Substitutions in a nanobody designed against an archaeal Mrr domain protein

The target is a type IV restriction endonuclease Mrr domain-containing protein, or possibly one domain of it, from unclassified Candidatus Bathyarchaeota. Its site comprises strands bearing Arg19, Val22, Leu24, Leu37, Glu39 and Leu45, a loop carrying Asp41 and Phe42, and a nearby stretch from Val72 to Leu74.

Target sequence: MSLIELTVEYFKAVGYDVRRDVELQGRWNIRWKFDLLLEDDFGLLRGVWIRNWKRTVGVNVVLMLDRASEDVGLGKPLLIANGFSISAYAYATRRGIELLTFEEILGFLRKSAMMPHRYIPE

Starting nanobody sequence: QVQLVETGGGLVQPGGSLKLSCAASGSVFSINSAGWYRQAPGKQRELVATMSKRGRTNSEDSVKGRFTISRDNAKNTVYLQMNSLKPEDTAVYYCNALFIGSRVTLYWGQGTQVTVSS

Predicted starting complex, target first:
């Protein structure tokens, strides 16, 4: 199962309808691609970027996600990566942007798969 | 090409009611999920209410109990019933709607002005 597939399973498990590889039109005929578009039970939409980079994700990527989400008229976007800089967390907290690591996602999936034959450490 | 057109705005006294409509035309697909947003002068656009395809709804705390989002699938139309209006509700109201076809698309209306005069 790929990292993207695991991420999709995570969002489904926490209660989202998930659509992959979505392009939405912003202002000025700019088109923004989101790796996922999430919909909760009440119709709230959230855009997701996934960055599987070895290095930490800096604030510049969070700023660009914030702009993309606002330009298409959505709120509460999410960015998923292996890690984030201190400045990325500070900006995201102020703007209501959720940052998740793949480690956090894998940890959740291991706990949710508790069955007799599964011994996955957190 | 889908067009969303908001109607039903206007001038109303405090405590009054309005019903906004957001009609979709030009699509062979039904509205999937939809929302109402508003933007007051000098403020950022804010979410007012959302509705899923299944008809489950939520509204923001500032309007909870006063505003109700609904839909008529036969007319491909989304509504916002606004009761007990306050001067603070004065804004341009926008709808959006998600359409699922060969592509996922999100459309916005042009907006309708609601003015609640004190």

Numbering is sequential along each chain. The nanobody initially grips the target's Asp41–Phe42 loop with CDR2 and lays CDR3 across the strands. All structures and outcomes described here are computed predictions, not measurements. Substitutions are in the binder, and each candidate is built from and compared with the reference, the best design so far.

(1) Consider p.Ser52Asn in CDR2, which is predicted to improve binding. Ser52 hydrogen bonds to the backbone of target Asp41 and rests against Phe42. Asparagine keeps these contacts and also packs against Asp41, suggesting that a slightly longer polar side chain fits the loop more closely. This candidate becomes the reference.

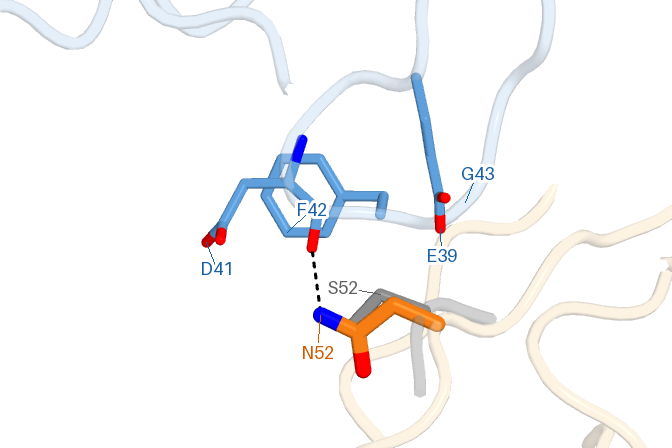
Binder p.Ser52Asn near target Glu39, Asp41 and Phe42, with the old side chain gray, the new one orange and target residues blue. The close-ups each come from a single predicted structure, whose polar contacts are dashed; only those that persist from model to model count as bonds in the text.

(2) In simulations of the complex, the CDR3 variant p.Val104Leu is predicted to bind far less favorably than the reference. Leucine still touches target Arg19 and Val22, but binder Ile100 loses Arg19 and binder Leu106 loses Leu74. The longer side chain may displace its CDR3 neighbors. Val104 stays.

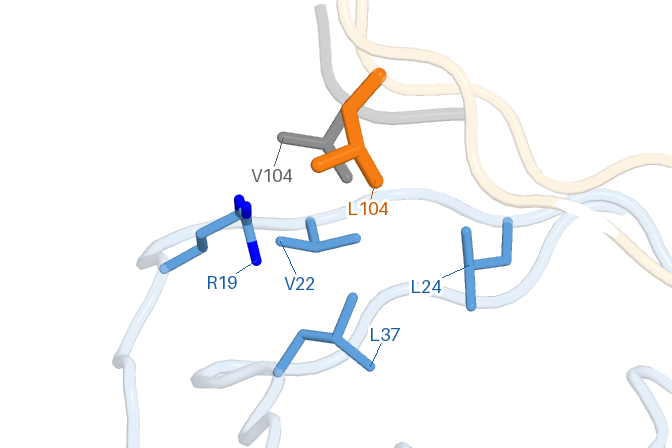
Binder p.Val104Leu with target Arg19, Val22, Leu24 and Leu37.

(3) With p.Ser102Asp in CDR3, predicted binding appears essentially unaffected. Neither residue makes a persistent target contact, so the added charge presumably faces solvent. The reference keeps Ser102.

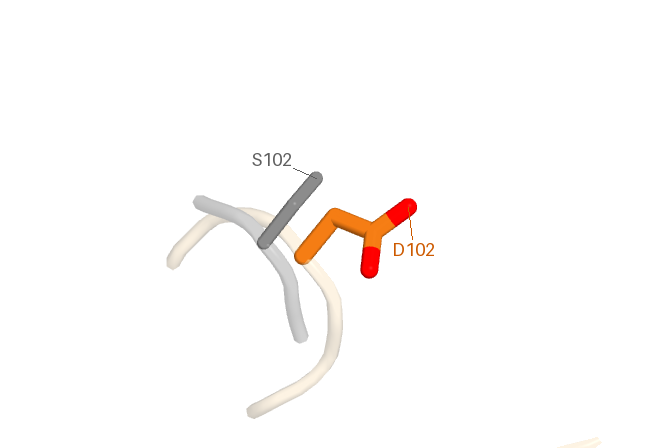
Binder p.Ser102Asp, with no target residue close enough to draw.

(4) The CDR3 substitution p.Leu98Ile is expected to make the binder much less potent at binding the target. Leu98 packs against target Leu45, whereas the isoleucine variant has no reliably placed complex. The two residues are isomers, so side-chain shape probably matters here beyond hydrophobicity. Leu98 is retained.

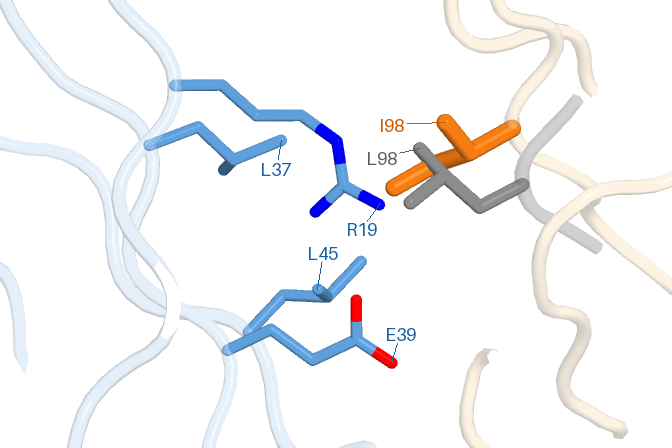
Binder p.Leu98Ile with target Arg19, Leu37, Glu39 and Leu45.

(5) Consider p.Asn58Ile in CDR2 with p.Leu106Ile in CDR3, which together sharply worsen predicted binding. In the reference, Asn58 lies against target Phe42, and Leu106 against Leu24, Leu45 and Leu74. The variant cannot be positioned with confidence. Either substitution could disturb its patch, and neither is kept.

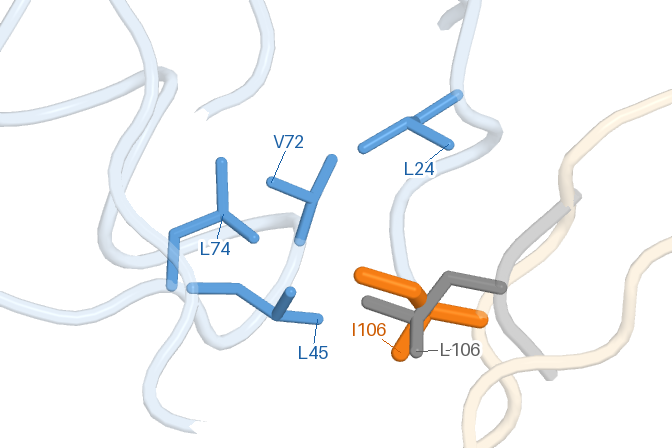
Binder p.Leu106Ile with target Leu24, Leu45, Val72 and Leu74.

(6) In simulations, the variant combining p.Arg56His in CDR2 with p.Leu98Tyr and p.Arg103Glu in CDR3 is predicted to bind less favorably than the reference. His56 only grazes target Asp41 and Phe42, giving up arginine's packing and its salt bridge to Asp41. Tyr98 keeps target Leu45 and reaches Leu37, while binder Leu106 loses Leu74. Glu103 removes a like-charge approach to target Arg31 but finds no lasting partner. The lost salt bridge is a plausible cost, though not an isolated one. The reference stands.

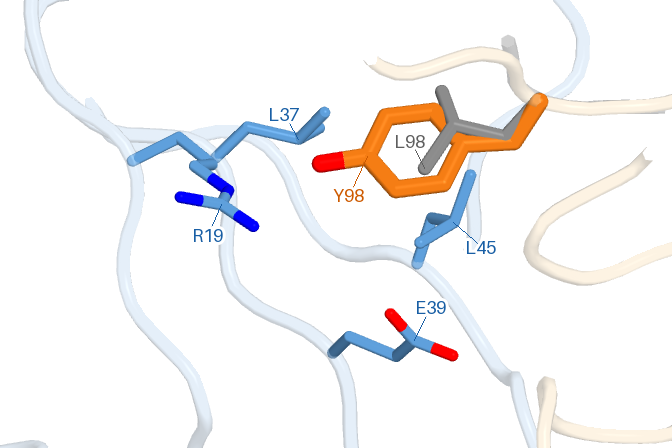
Binder p.Leu98Tyr with target Arg19, Leu37, Glu39 and Leu45.

(7) In the presence of p.Asn32Trp in CDR1 and p.Ile100Val in CDR3, modelled binding appears enhanced. Asn32 only brushes target Arg19 and Glu39, whereas Trp32 hydrogen bonds to Glu39, presumably through its indole NH. Val100 packs against Arg19 as isoleucine does. The new bond is an attractive explanation, but the substitutions are not tested apart. Both enter the reference.

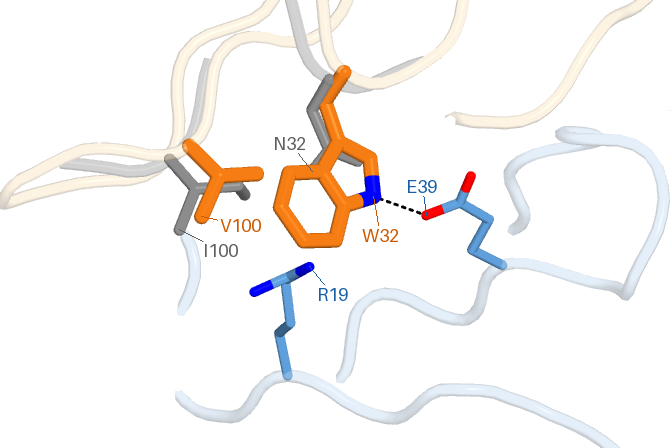
Binder p.Asn32Trp and p.Ile100Val with target Arg19 and Glu39.

(8) The CDR1 substitution p.Ser30Gly is expected to weaken binding relative to the reference. Neither residue holds a target contact, and the only change elsewhere is that binder Arg103 no longer sits near the like-charged target Arg31. The contacts do not explain the decline, though glycine could loosen CDR1. Ser30 stays.

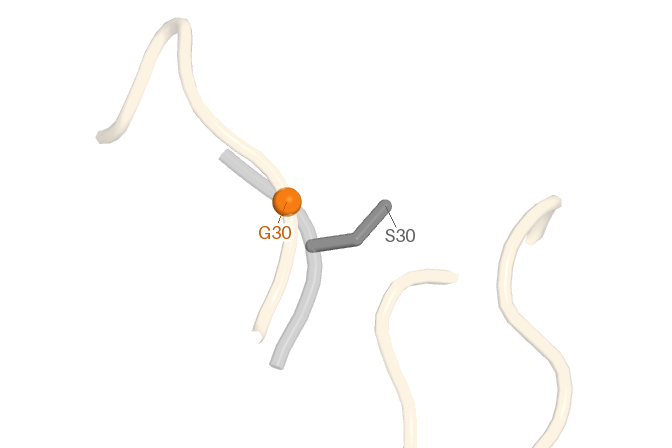
Binder p.Ser30Gly, with no target residue near enough to show.

(9) Consider p.Thr57Ile in CDR2, which is computed to worsen binding greatly. Thr57 makes only glancing contact with target Phe42, yet the variant has no dependable binding orientation. So slight a contact cannot account for this; threonine's hydroxyl may instead help maintain the shape of CDR2. Thr57 is retained.

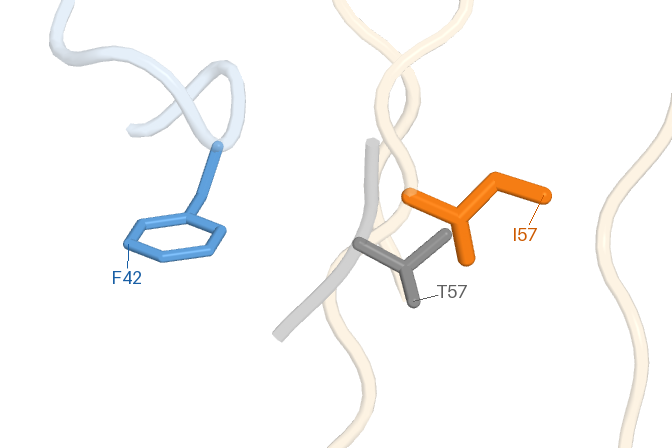
Binder p.Thr57Ile with target Phe42.

(10) In simulations, the variant carrying p.Ser33Arg in CDR1, p.Arg56Ile in CDR2 and p.Arg103Thr in CDR3 is computed to bind far less favorably than the reference. Ser33 ordinarily hydrogen bonds to target Glu39, Arg56 pairs with Asp41, and Arg103 lies near Arg31. No trustworthy complex emerges. Crowding at position 33 and removal of the salt bridge are both possible causes, and all three substitutions are dropped.

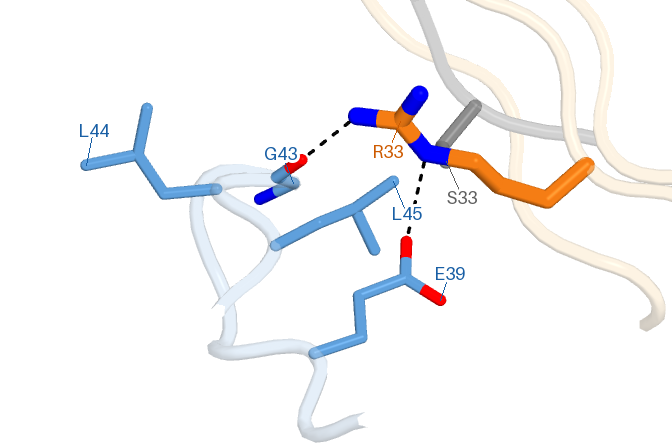
Binder p.Ser33Arg with target Glu39, Gly43, Leu44 and Leu45.

(11) With p.Trp32Glu and p.Ser33Tyr in CDR1, predicted binding appears greatly diminished. Both original residues hydrogen bond to target Glu39. Glu32 instead forms a salt bridge with Arg19, while Tyr33 packs against Glu39, Gly43 and Leu45 and bonds to the Gly43 backbone. The binder shifts, with Asn58 gaining a bond to the target Asp41 backbone and Leu98 reaching target Arg19 and Leu37. However, binder Met51 and Asn52 lose their bonds to the backbone of target Phe42 and Asp41, and binder Thr50 leaves Leu44. The new contacts apparently cannot replace the original CDR2 grip. The reference is unchanged.

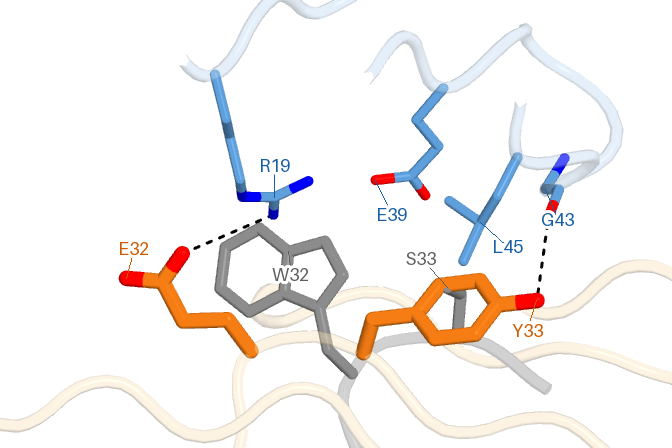
Binder p.Trp32Glu and p.Ser33Tyr with target Arg19, Glu39, Gly43 and Leu45.

(12) Together, p.Thr57Val in CDR2 and p.Leu106Gln in CDR3 are expected to make the binder far less potent. Valine removes the hydroxyl from a residue at the edge of target Phe42, and glutamine puts a polar amide where leucine meets target Leu24 and Leu74. The variant's placement is uncertain, and either change could be responsible. Neither is kept.

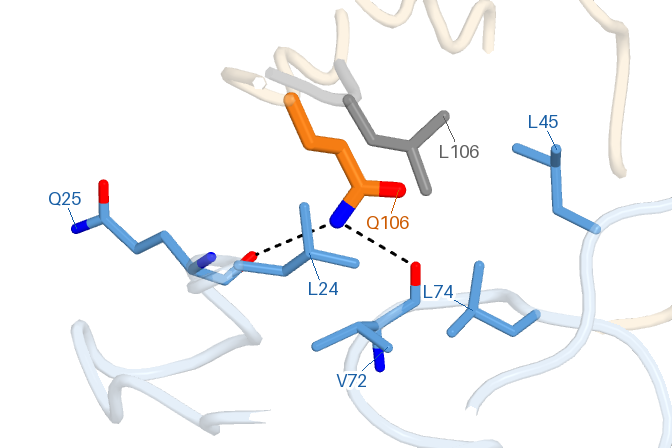
Binder p.Leu106Gln with target Leu24, Leu45, Val72 and Leu74.

(13) Consider p.Asn52Ser and p.Thr57Leu in CDR2 with p.Val104Ile in CDR3, which together markedly worsen predicted binding. They undo the closer fit to target Asp41, again remove the hydroxyl at position 57, and add bulk against target Arg19 and Val22. No credible arrangement results. Since the starting design docks with Ser52, the other two substitutions are likelier causes. The reference stands.

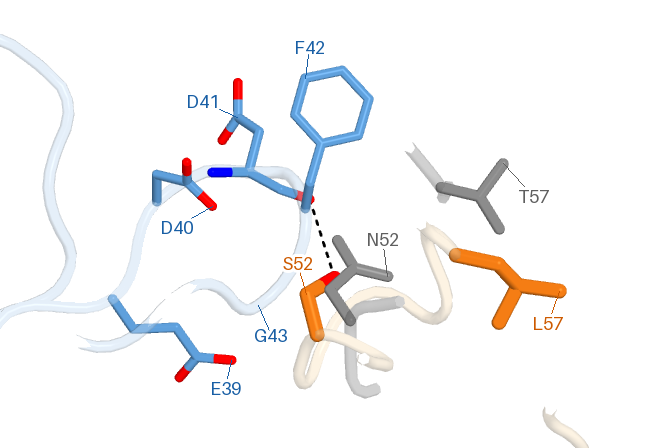
Binder p.Asn52Ser and p.Thr57Leu with target Asp41, Phe42 and neighboring residues.

(14) In simulations, the CDR3 variant with p.Leu98Phe, p.Val104Ser and p.Leu106Glu is predicted to bind far less favorably than the reference. The original side chains cover target Leu45, Arg19 and Val22, and Leu24 and Leu74, respectively. The variant finds no reliable position. Polar groups probably suit this largely hydrophobic surface poorly, although the individual effects are unresolved. None is carried forward.

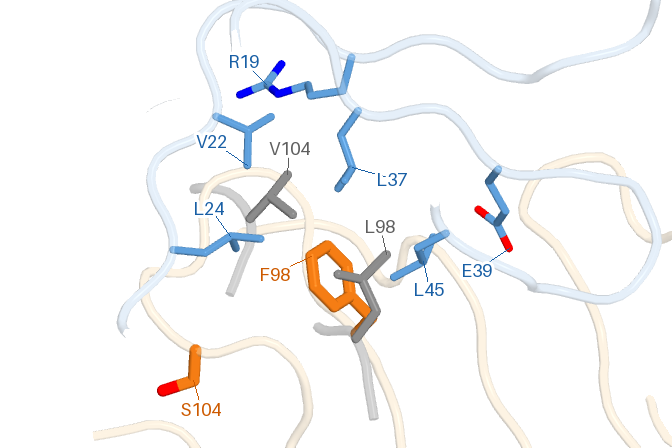
Binder p.Leu98Phe and p.Val104Ser with target Arg19, Val22, Leu37 and Leu45.

(15) In the presence of p.Leu106Trp in CDR3, modelled binding appears severely diminished. Leucine nests against target Leu24 and Leu74, whereas the tryptophan variant cannot be confidently docked. Alongside the earlier candidates altering this position, this suggests a need for leucine's particular shape as well as its hydrophobicity. Leu106 stays.

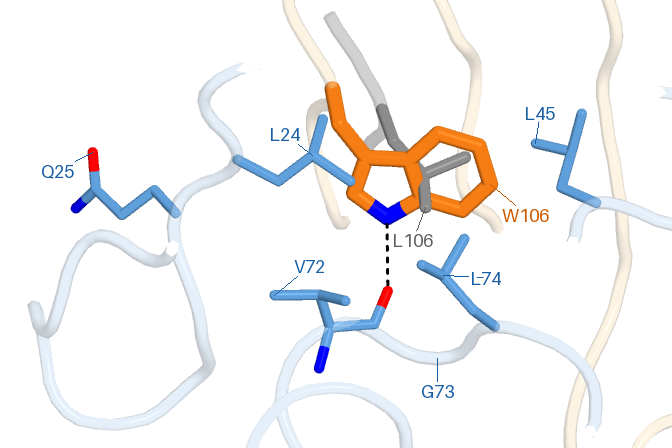
Binder p.Leu106Trp with target Leu24, Leu45, Val72 and Leu74.

(16) The combination of p.Val28Thr and p.Trp32His in CDR1 with p.Thr105Glu in CDR3 is expected to make the binder more potent than the reference. Positions 28 and 105 lack steady target contacts before and after. His32 keeps tryptophan's hydrogen bond to target Glu39 and adds one to Arg19, consistent with imidazole's ability to both donate and accept. This may underlie the gain, though indirect effects of the other substitutions remain possible. All three are kept.

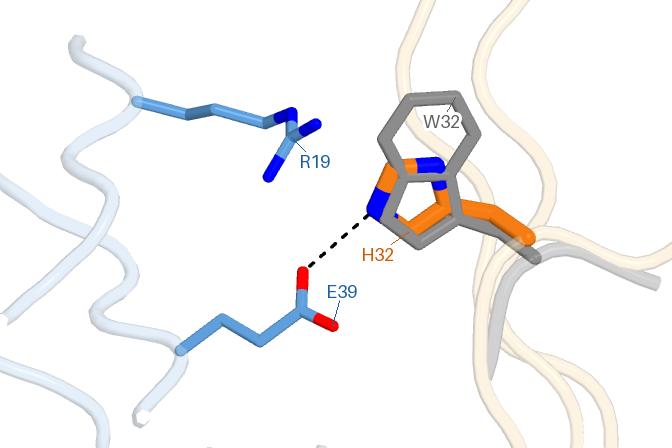
Binder p.Trp32His with target Arg19 and Glu39.

Candidate 16 is the best design overall, with a confidently modelled interface and far better predicted binding than the start. Relative to the start, it carries p.Val28Thr, p.Asn32His, p.Ser52Asn, p.Ile100Val and p.Thr105Glu.

Final nanobody sequence: QVQLVETGGGLVQPGGSLKLSCAASGSTFSIHSAGWYRQAPGKQRELVATMNKRGRTNSEDSVKGRFTISRDNAKNTVYLQMNSLKPEDTAVYYCNALFVGSRVELYWGQGTQVTVSS

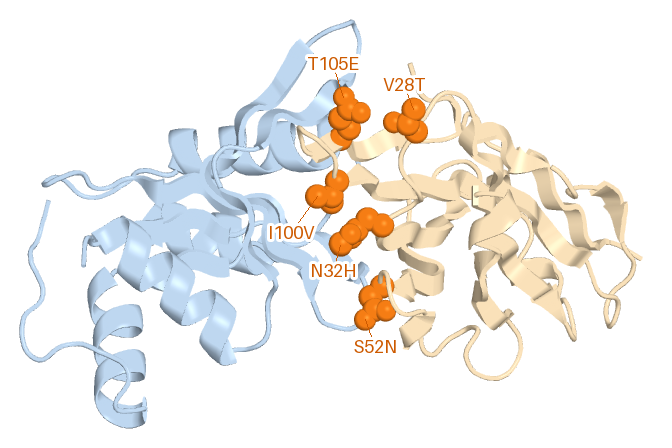
The final complex, with the target pale blue, the binder pale orange and side chains that differ from the start as orange spheres.

The predictions favor a binder that holds the target's Asp41–Phe42 loop through backbone hydrogen bonds from Thr50, Met51 and Asn52, with Asn58 against Phe42 and positive charges, Arg54 and Arg56, paired with Asp41. In CDR1, they favor a side chain at position 32 that can hydrogen bond to both target Arg19 and Glu39, as histidine does, beside a small donor, Ser33.

On the hydrophobic surface, they favor closely fitted aliphatic side chains: binder Leu98 on target Leu45, Val104 on Arg19 and Val22, and Leu106 on Leu24 and Leu74. Framework Trp108 completes the interface at target Val72 and Gly73.

The predictions argue against reshaping those three aliphatic residues, even conservatively, and against replacing Thr57 with a nonpolar residue or Ser30 with glycine, although these two make little or no target contact. Bulk at position 33 and loss of Arg56 also look unfavorable, though they are tested only in combinations. New contacts appear to be a poor trade when they cost CDR2 its hold on the target backbone.